# A nanobody against a Variovorax GAF domain

A tyrosine in a surface loop, set between a glycine and a serine, is the landmark of this site on a GAF domain-containing protein from an unclassified Variovorax. Beside it lie a helix and a stretch of hydrophobic side chains. The binder is a nanobody of 122 residues.

Target sequence: MGLPRTLQTLSSILDAEGPSNGLAFLNEGVLHRYSAIYRLSGLTLKNVLLHDKAGKLRPEYLAAIPFDSSYCQFVVRDGQFRTDNSAADTRLRGYSYPSIALSYHSVPILNPSGEIWGTLSHFDTAALPLPDDEFALLKGAAPLLASFLVEP

Starting nanobody: QVQLQESGGGLVQAGGSLRLSCAASGTLRFVFRMGWYRQAPGKERELVAGISSGGRTDYADSVKGRFTISRDNAKNTVYLQMNSLKPEDTAVYYCAVEILSLRRVGESNDYWGQGTQVTVSS

Predicted structure:
Amino acid sequence: MGLPRTLQTLSSILDAEGPSNGLAFLNEGVLHRYSAIYRLSGLTLKNVLLHDKAGKLRPEYLAAIPFDSSYCQFVVRDGQFRTDNSAADTRLRGYSYPSIALSYHSVPILNPSGEIWGTLSHFDTAALPLPDDEFALLKGAAPLLASFLVEP
Amino acid sequence: QVQLQESGGGLVQAGGSLRLSCAASGTLRFVFRMGWYRQAPGKERELVAGISSGGRTDYADSVKGRFTISRDNAKNTVYLQMNSLKPEDTAVYYCAVEILSLRRVGESNDYWGQGTQVTVSS
């Protein structure tokens, strides 16, 4: 099968099958168990969509995450955030974050005014790299997903 | 516009204690990190202690076990309890806060207090 790993392919999947299948397509190309969309609502990240490679029901602890102990803090501060292994990442010294998720690669999803709406991420409890081409795809995917998720 | 009001400095004998406080006010979006730095005459400014909004702390090795940082998020106030003070703790102590806008990504600002003198006599 091996559909091309391009924004054009993603856009076609989104148009024909919707954002859950678009997120599944993004996950198929990476080792990470989870790919997710979270919305920042107040100071809480609420899960909007989750793809679990293992096909399990979403655990309740993934349904909502406090902003002040999330990786989203660094996405907001820096415009994106990537770590292959948070346990070895000295940038995280002195900050609160969900240490059980060792790998996390994420970009912001913006509303039409350019303000933060939420995040699009790949994450796993294992330490895992994300190829630069897949992170570039994730960055390009965020605006496409925003058109299906963010109300004008 | 953010204002920092520091208090609690002064003169103390070696072995004594002081408690510094710093209240942040003004246009606060999200106070991401608060902390204390110090600068002794002729030396570089150094981190003493920091605390994130989630409560994670970080200390300079020279103060571990003697100083405790804490934070009241409702009041946007950070405290530094300094115990077992030594003459080498003598410095100007600066409050610092890092604030995130939560509107646009990549927008953060650092704010500094005017400093408060701590003098530890032998």
């Amino acid at each position: 099968m091996g559909l091309p790993r391009t924004l054009q392919t993603l856009s076609s999947i989104l148009d024909a099958e919707g954002p859950s299948n678009g997120l599944a397509f993004l996950n198929e190309g990476v080792l990470h168990r989870y790919s997710a969309i979270y919305r920042l609502s107040g100071l809480t990240l609420k899960n909007v969509l989750l793809h679990d490679k293992a096909g399990k029901l979403r655990p309740e602890y993934l349904a909502a995450i406090p902003f002040d102990s999330s990786y989203c803090q660094f996405v907001v501060r820096d415009g994106q955030f990537r770590t292959d292994n948070s346990a070895a990442d000295t940038r995280l010294r002195g900050y609160s974050y969900p240490s059980i998720a060792l790998s996390y690669h994420s970009v912001p999803i913006l509303n039409p005014s350019g303000e933060i709406w939420g995040t699009l991420s790949h994450f796993d409890t294992a330490a895992l790299p994300l190829p630069d081409d897949e992170f570039a795809l994730l960055k390009g995917a965020a605006p496409l997903l925003a058109s299906f998720l963010v109300e004008p | 516009q953010v204002q920092l009001q520091e208090s609690g400095g002064g003169l103390v004998q070696a072995g004594g204690s002081l408690r510094l406080s710093c209240a942040a006010s003004g246009t606060l979006r999200f106070v991401f990190r608060m902390g204390w730095y110090r600068q002794a005459p002729g030396k570089e400014r150094e981190l003493v202690a920091g605390i994130s909004s989630g409560g994670r702390t970080d200390y300079a090795d020279s103060v571990k076990g003697r100083f405790t940082i804490s934070r009241d998020n409702a009041k946007n106030t950070v405290y530094l309890q300094m115990n077992s003070l030594k003459p080498e703790d003598t410095a100007v102590y600066y409050c610092a806060v890092e604030i995130l806008s939560l509107r646009r990504v990549g927008e953060s600002n650092d704010y500094w207090g005017q400093g408060t003198q701590v003098t530890v006599s032998s």

Numbering runs sequentially along each chain rather than by an antibody scheme. All structures and outcomes here are a structural model's predictions, plausible but unverified by experiment.

At the start, the nanobody's CDR2 lies along the target's R93 to S96 loop, home of the landmark Y95. CDR1 touches the target's F67 and helix, while CDR3 reaches across to its I116. Mutations are always in the nanobody, and each round is compared with the baseline, the best design so far.

## The tyrosine loop and the neighboring helix

In round 1, when R56N/L102Y is introduced, the predicted complex is much weaker. In CDR2, N56 still hydrogen-bonds to the backbone of the target's Y95, but loses arginine's packing on G94 and the backbone bond to S96. In CDR3, Y102 leaves the target's F67 for L40 and L43. Either change could be responsible.

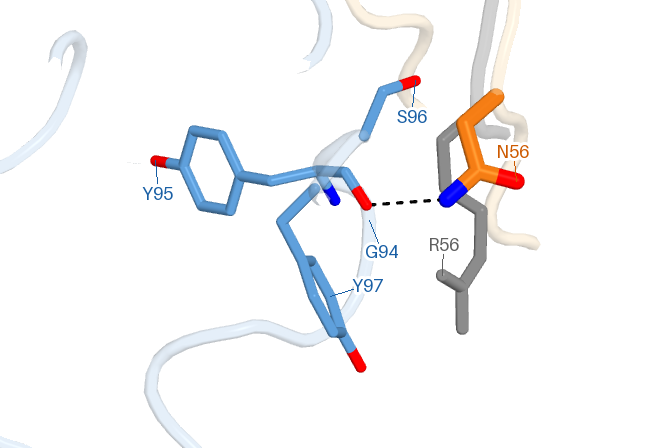
R56N beside the target's G94, Y95 and S96, with the old side chain gray, the new one orange and target residues blue. Throughout, dashed lines are the polar contacts of just the one model drawn; the text follows the consensus of the predictions, so the two can differ.

In round 2, predicted binding after F30N/F32L/V105P is far worse than the baseline's, and the model cannot place the nanobody reliably. The original residues all make packing contacts: F30 with the target's L43, F67 and D68, F32 with its helix and Y95, and V105 with its G79, P108 and I116. Disturbing all three is probably too much.

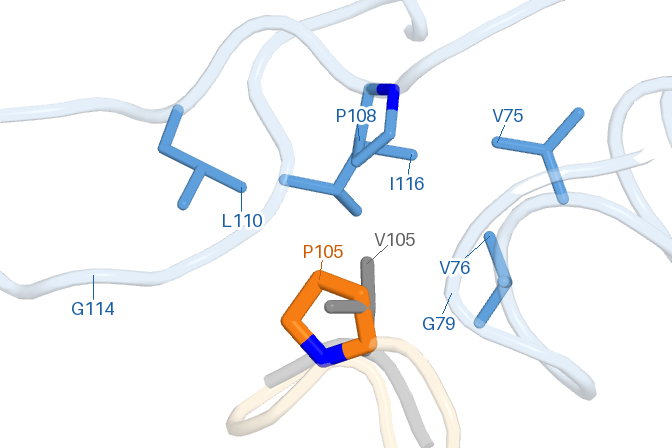
V105P near the target's G79, P108 and I116.

Given S52T/R56Y/S108G in round 3, the model expects greatly diminished binding and finds no convincing arrangement. S52 and R56 both hydrogen-bond to the target's S96 in the baseline, whereas S108 only grazes its R77. Branched and aromatic replacements may fit poorly against the loop.

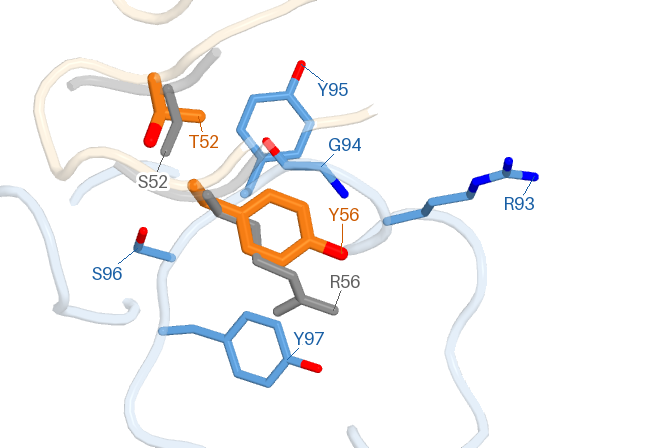
R56Y and S52T, overlaid on the baseline pose, beside the target's G94, Y95 and S96.

In round 4's R56L/L100S variant, predicted recognition is far poorer, with no dependable binding mode. Leucine lacks the reach and polar tip of R56, and serine removes most of the side chain that L100 rests on the target's F67 and R77. Both losses may matter.

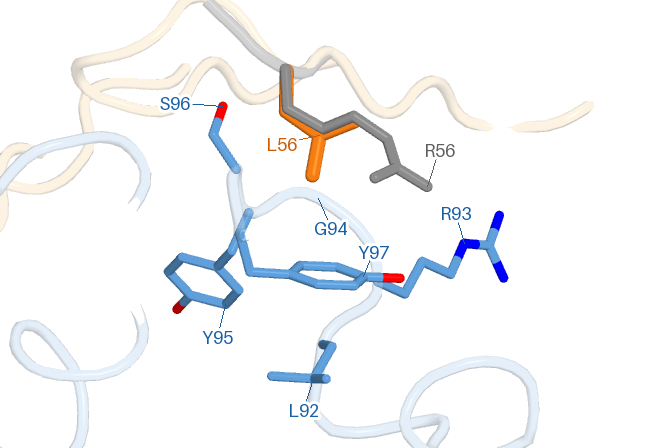
R56L, overlaid on the baseline pose, along the target's R93 to S96.

When round 5 brings in F32W/G54E/R104Y, the modelled complex is much weaker and its geometry uncertain. Tryptophan may overfill the space F32 occupies among the target's Q73, F74, R77 and Y95. Glutamate adds bulk and charge where the backbone of G54 bonds to the target's S96. R104 has little contact to lose.

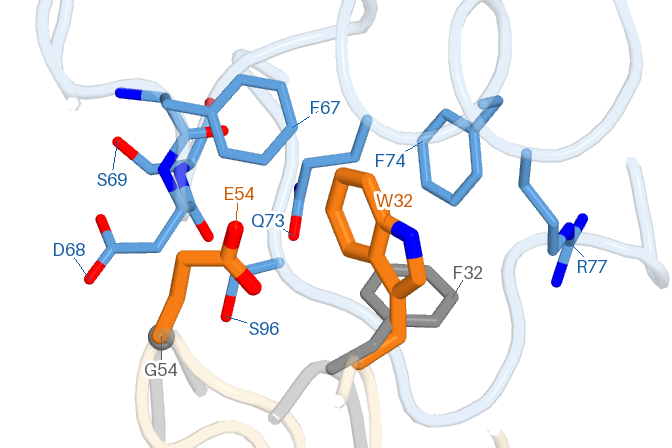
F32W and G54E, overlaid on the baseline pose, near the target's D68, Q73, F74 and S96.

Computed binding after G54Y/E98S/E107W, in round 6, is far worse, again without a trustworthy placement. The two CDR3 glutamates only brush the target. As in round 5, a side chain at position 54 may crowd the target's loop, though neither round tests this alone.

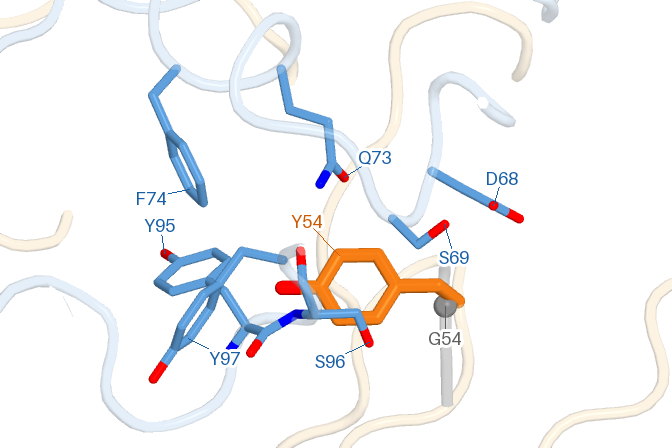
G54Y, overlaid on the baseline pose, near the target's Q73, Y95 and S96.

## CDR3 and the tip of CDR2

Given I99E in round 7, the model expects improved binding, and this becomes the baseline. Neither isoleucine nor glutamate makes lasting contact with the target, so the effect is presumably indirect, perhaps through the shape of CDR3. The neighboring E98 gains a salt bridge to the target's R77, and S53 a hydrogen bond to its Q73, although L100 slips off its F67.

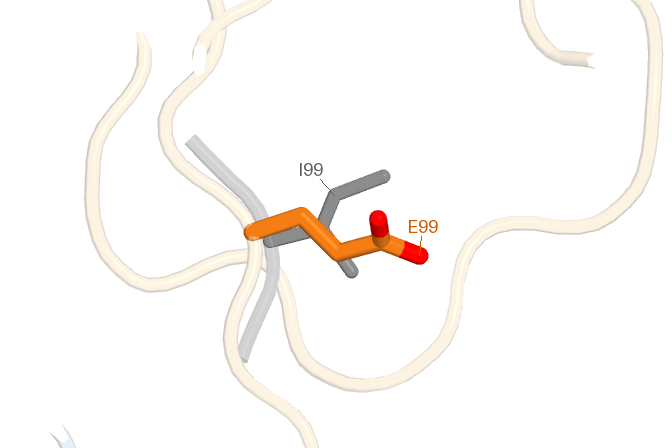
I99E, with no target residue near enough to draw.

In round 8's S53D variant, predicted recognition is far poorer than in the new baseline. The hydrogen bond to the target's Q73 disappears, and the aspartate sits against its D68. Repulsion between the two acids likely contributes.

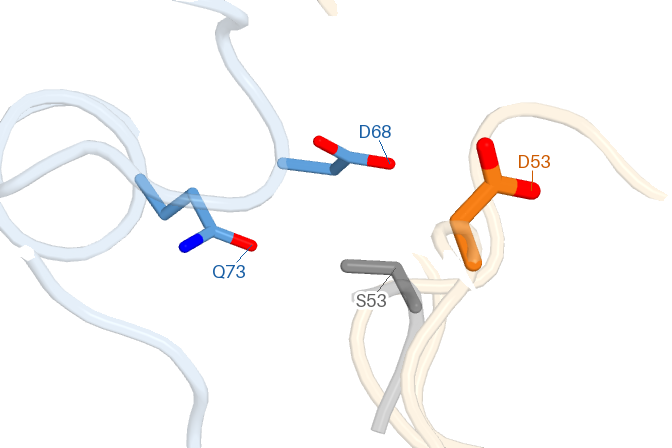
S53D beside the target's D68 and Q73.

When L102I is introduced in round 9, the predicted complex is much weaker. The side chain leaves the target's F67 for I116, where the residue also gains a backbone hydrogen bond. Farther away, S52 loses its bond to the target's S96, and D58 its packing on R93. Branching next to the backbone may alter how the whole nanobody sits.

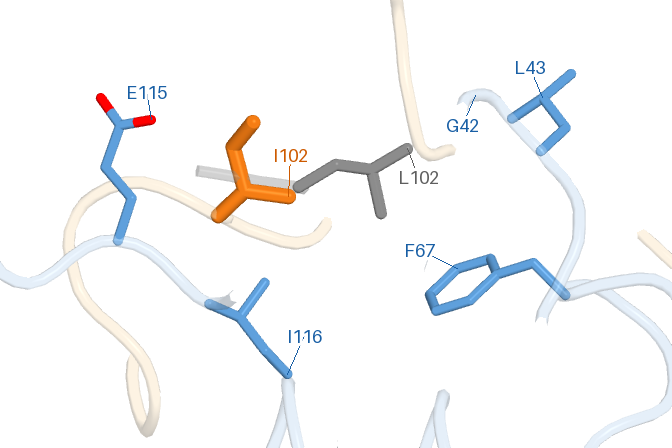
L102I near the target's F67 and I116.

In round 10, computed binding after S53G/R56K/S101N is better, and all three mutations join the baseline. G53 gives up the bond to the target's Q73, K56 preserves arginine's packing along G94 to S96, and N101, like serine, only skims V76. Elsewhere, L100 gains packing on the target's F67 and Q73 and R33 bonds to Y95, while S52 and E98 lose hydrogen bonds. Better seating of L100 may help, but no single mutation can be credited.

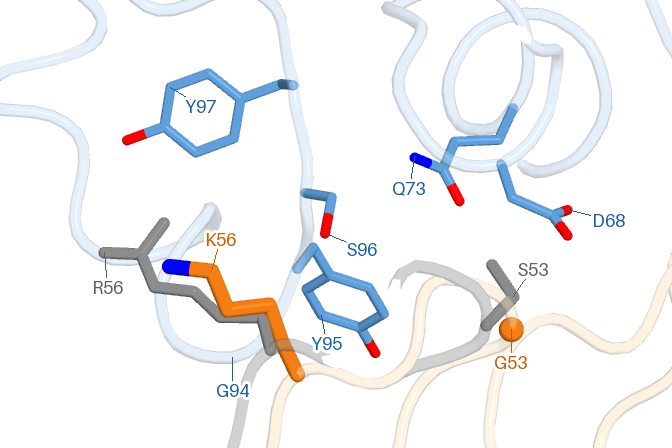
R56K and S53G near the target's D68, Q73 and G94 to S96.

Given R33F/G53S/D110V in round 11, the model expects essentially unaltered binding, so the baseline stays. In CDR1, F33 gives up arginine's hydrogen bond and most of its contact with the target's Y95, while S53 recovers the bond to Q73. Position 110 remains off the interface. L102 gains the target's F67 but loses L40 and a backbone bond to I116, so gains and losses may cancel.

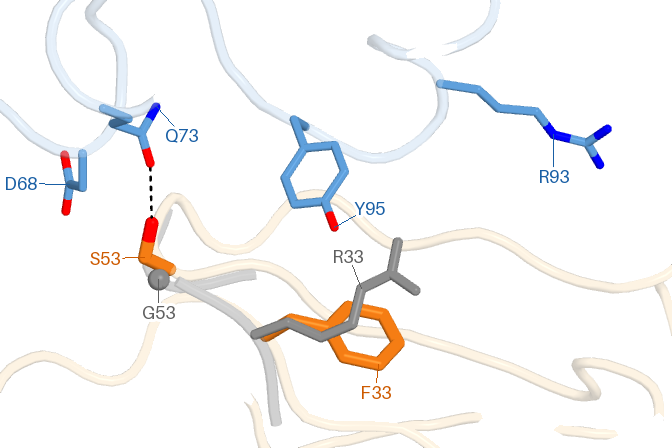
R33F and G53S near the target's D68, Q73 and Y95.

In round 12's G53Y variant, predicted recognition is far poorer. The tyrosine packs on and hydrogen-bonds to the target's D68, but the nanobody shifts, and both F32 and R33 lose hold of the target's Y95. The ring seems to win a local contact at the expense of the wider fit.

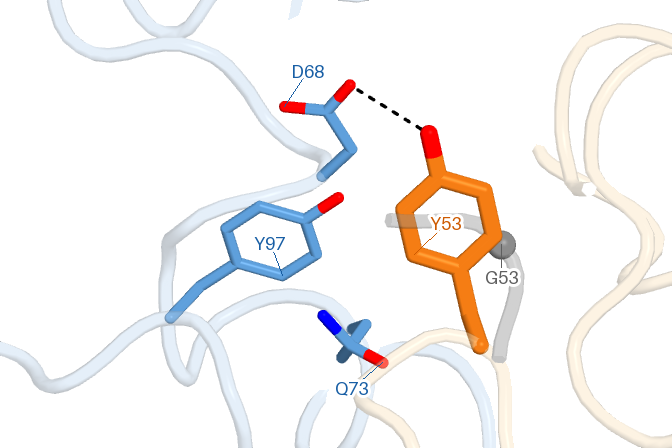
G53Y beside the target's D68 and Q73.

## The hydrophobic patch and the charged edge

When round 13 introduces R33Y/S52V/L102H, the modelled complex is much weaker. Y33 loses touch with the target's Y95, although V52 packs on it and G94. H102 makes only glancing contact where leucine covered the target's L40 and I116, plausibly because histidine is too polar for this patch. D58 also loses its salt bridge to the target's R93.

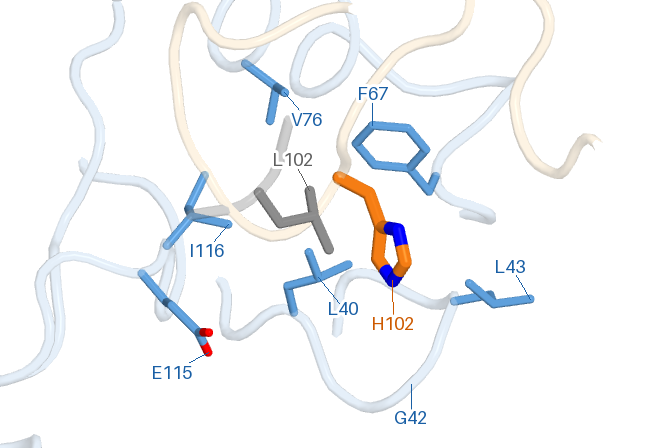
L102H near the target's L40, V76 and I116.

In round 14, predicted binding after D58Q/L100Y is far worse. Neutral Q58 cannot form the salt bridge to the target's R93 and packs on G94 instead. Y100 retains the target's F67 and V76 but loses Q73 and R77, and CDR1 contacts loosen too. Lost charge pairing and a poorly fitting ring are both possible causes.

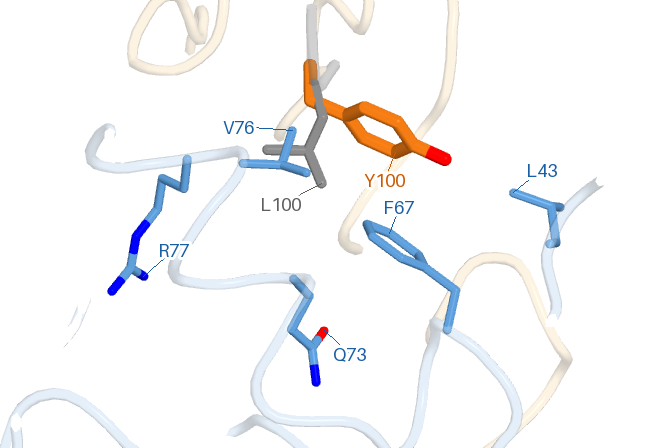
L100Y near the target's F67, Q73, V76 and R77.

Given F30V/R33F in round 15, the model expects improved binding, and the pair enters the baseline. V30 keeps the target's F67 but releases L43, and F33 only brushes Y95. Meanwhile L102 gains packing on the target's F67, as it did when R33F appeared in round 11. That contact may help, but it does not fully explain the gain or show which mutation produces it.

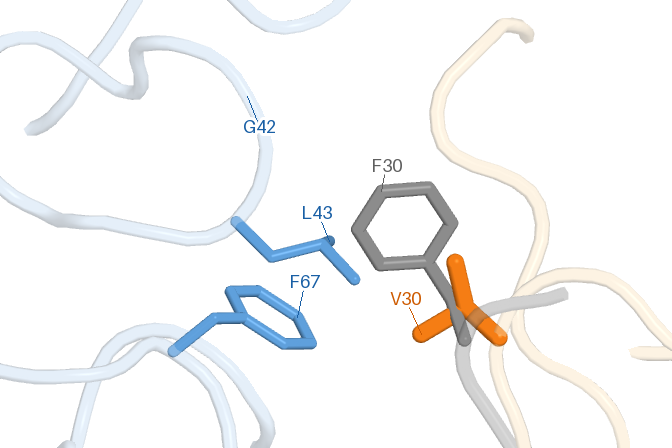
F30V beside the target's L43 and F67.

In round 16's G53R/K56Y variant, predicted recognition is far poorer. R53 forms a salt bridge with the target's D68, but Y56 loses lysine's packing on Y95, and D58 parts from the target's R93. As in round 12, a large residue at position 53 may unseat the nanobody, though the change at 56 could also be responsible.

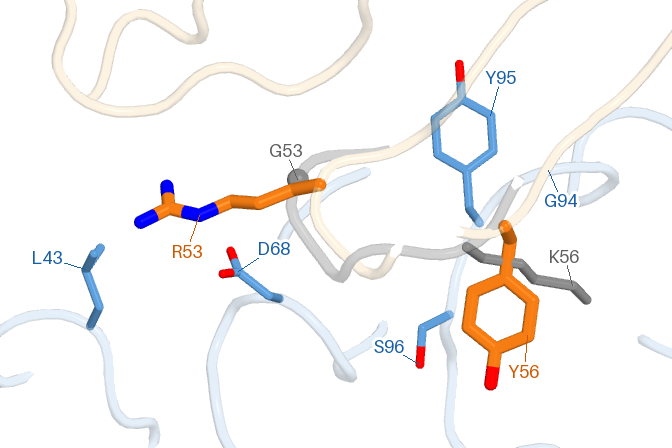
K56Y and G53R near the target's D68, G94 and Y95.

## The whole interface

The best design is the one from round 15, carrying F30V/R33F/S53G/R56K/I99E/S101N. Its predicted binding is far better than the starting nanobody's, and its interface is modelled with confidence.

Final nanobody: QVQLQESGGGLVQAGGSLRLSCAASGTLRVVFFMGWYRQAPGKERELVAGISGGGKTDYADSVKGRFTISRDNAKNTVYLQMNSLKPEDTAVYYCAVEELNLRRVGESNDYWGQGTQVTVSS

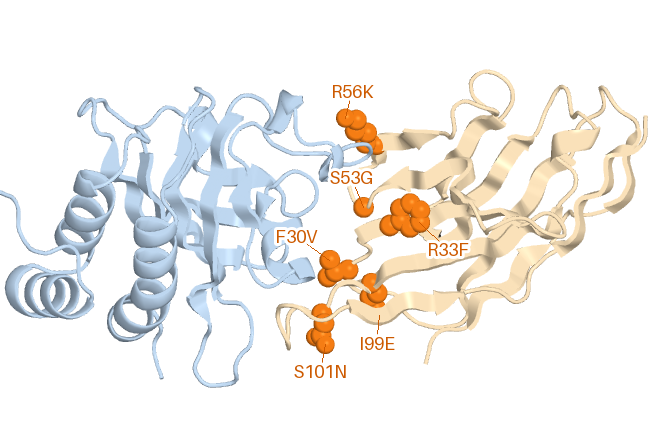
The final complex, with the target pale blue, the nanobody pale orange and side chains that differ from the start as orange spheres.

The predictions favor a binder that covers the target's hydrophobic surface with aliphatic side chains. Leucine at 100 rests on the target's F67 and helix, leucine at 102 spans its L40, F67, V76 and I116, and valine at 105 reaches its P108 and L110. Backbone hydrogen bonds from the binder's L102 and G106 to the target's I116 and V76 secure CDR3. In CDR1, phenylalanine at 32 fits between the target's helix and Y95, while valine suffices at 30.

The favored designs also pair acids with the target's arginines, D58 with R93 and E98 with R77, and carry glutamate at 99, just off the interface. Along the target's tyrosine loop they use a long, flexible, basic residue at 56, serine at 52 and glycine at 54, although these preferences rest on combined mutations.

Position 53 is best kept small and uncharged, as glycine or serine. The predictions argue against acid or bulk there, isoleucine at 102 and, less certainly, rings at 56, 100 or 102. They also warn against new local contacts that pull the binder off the target's Y95 or R93.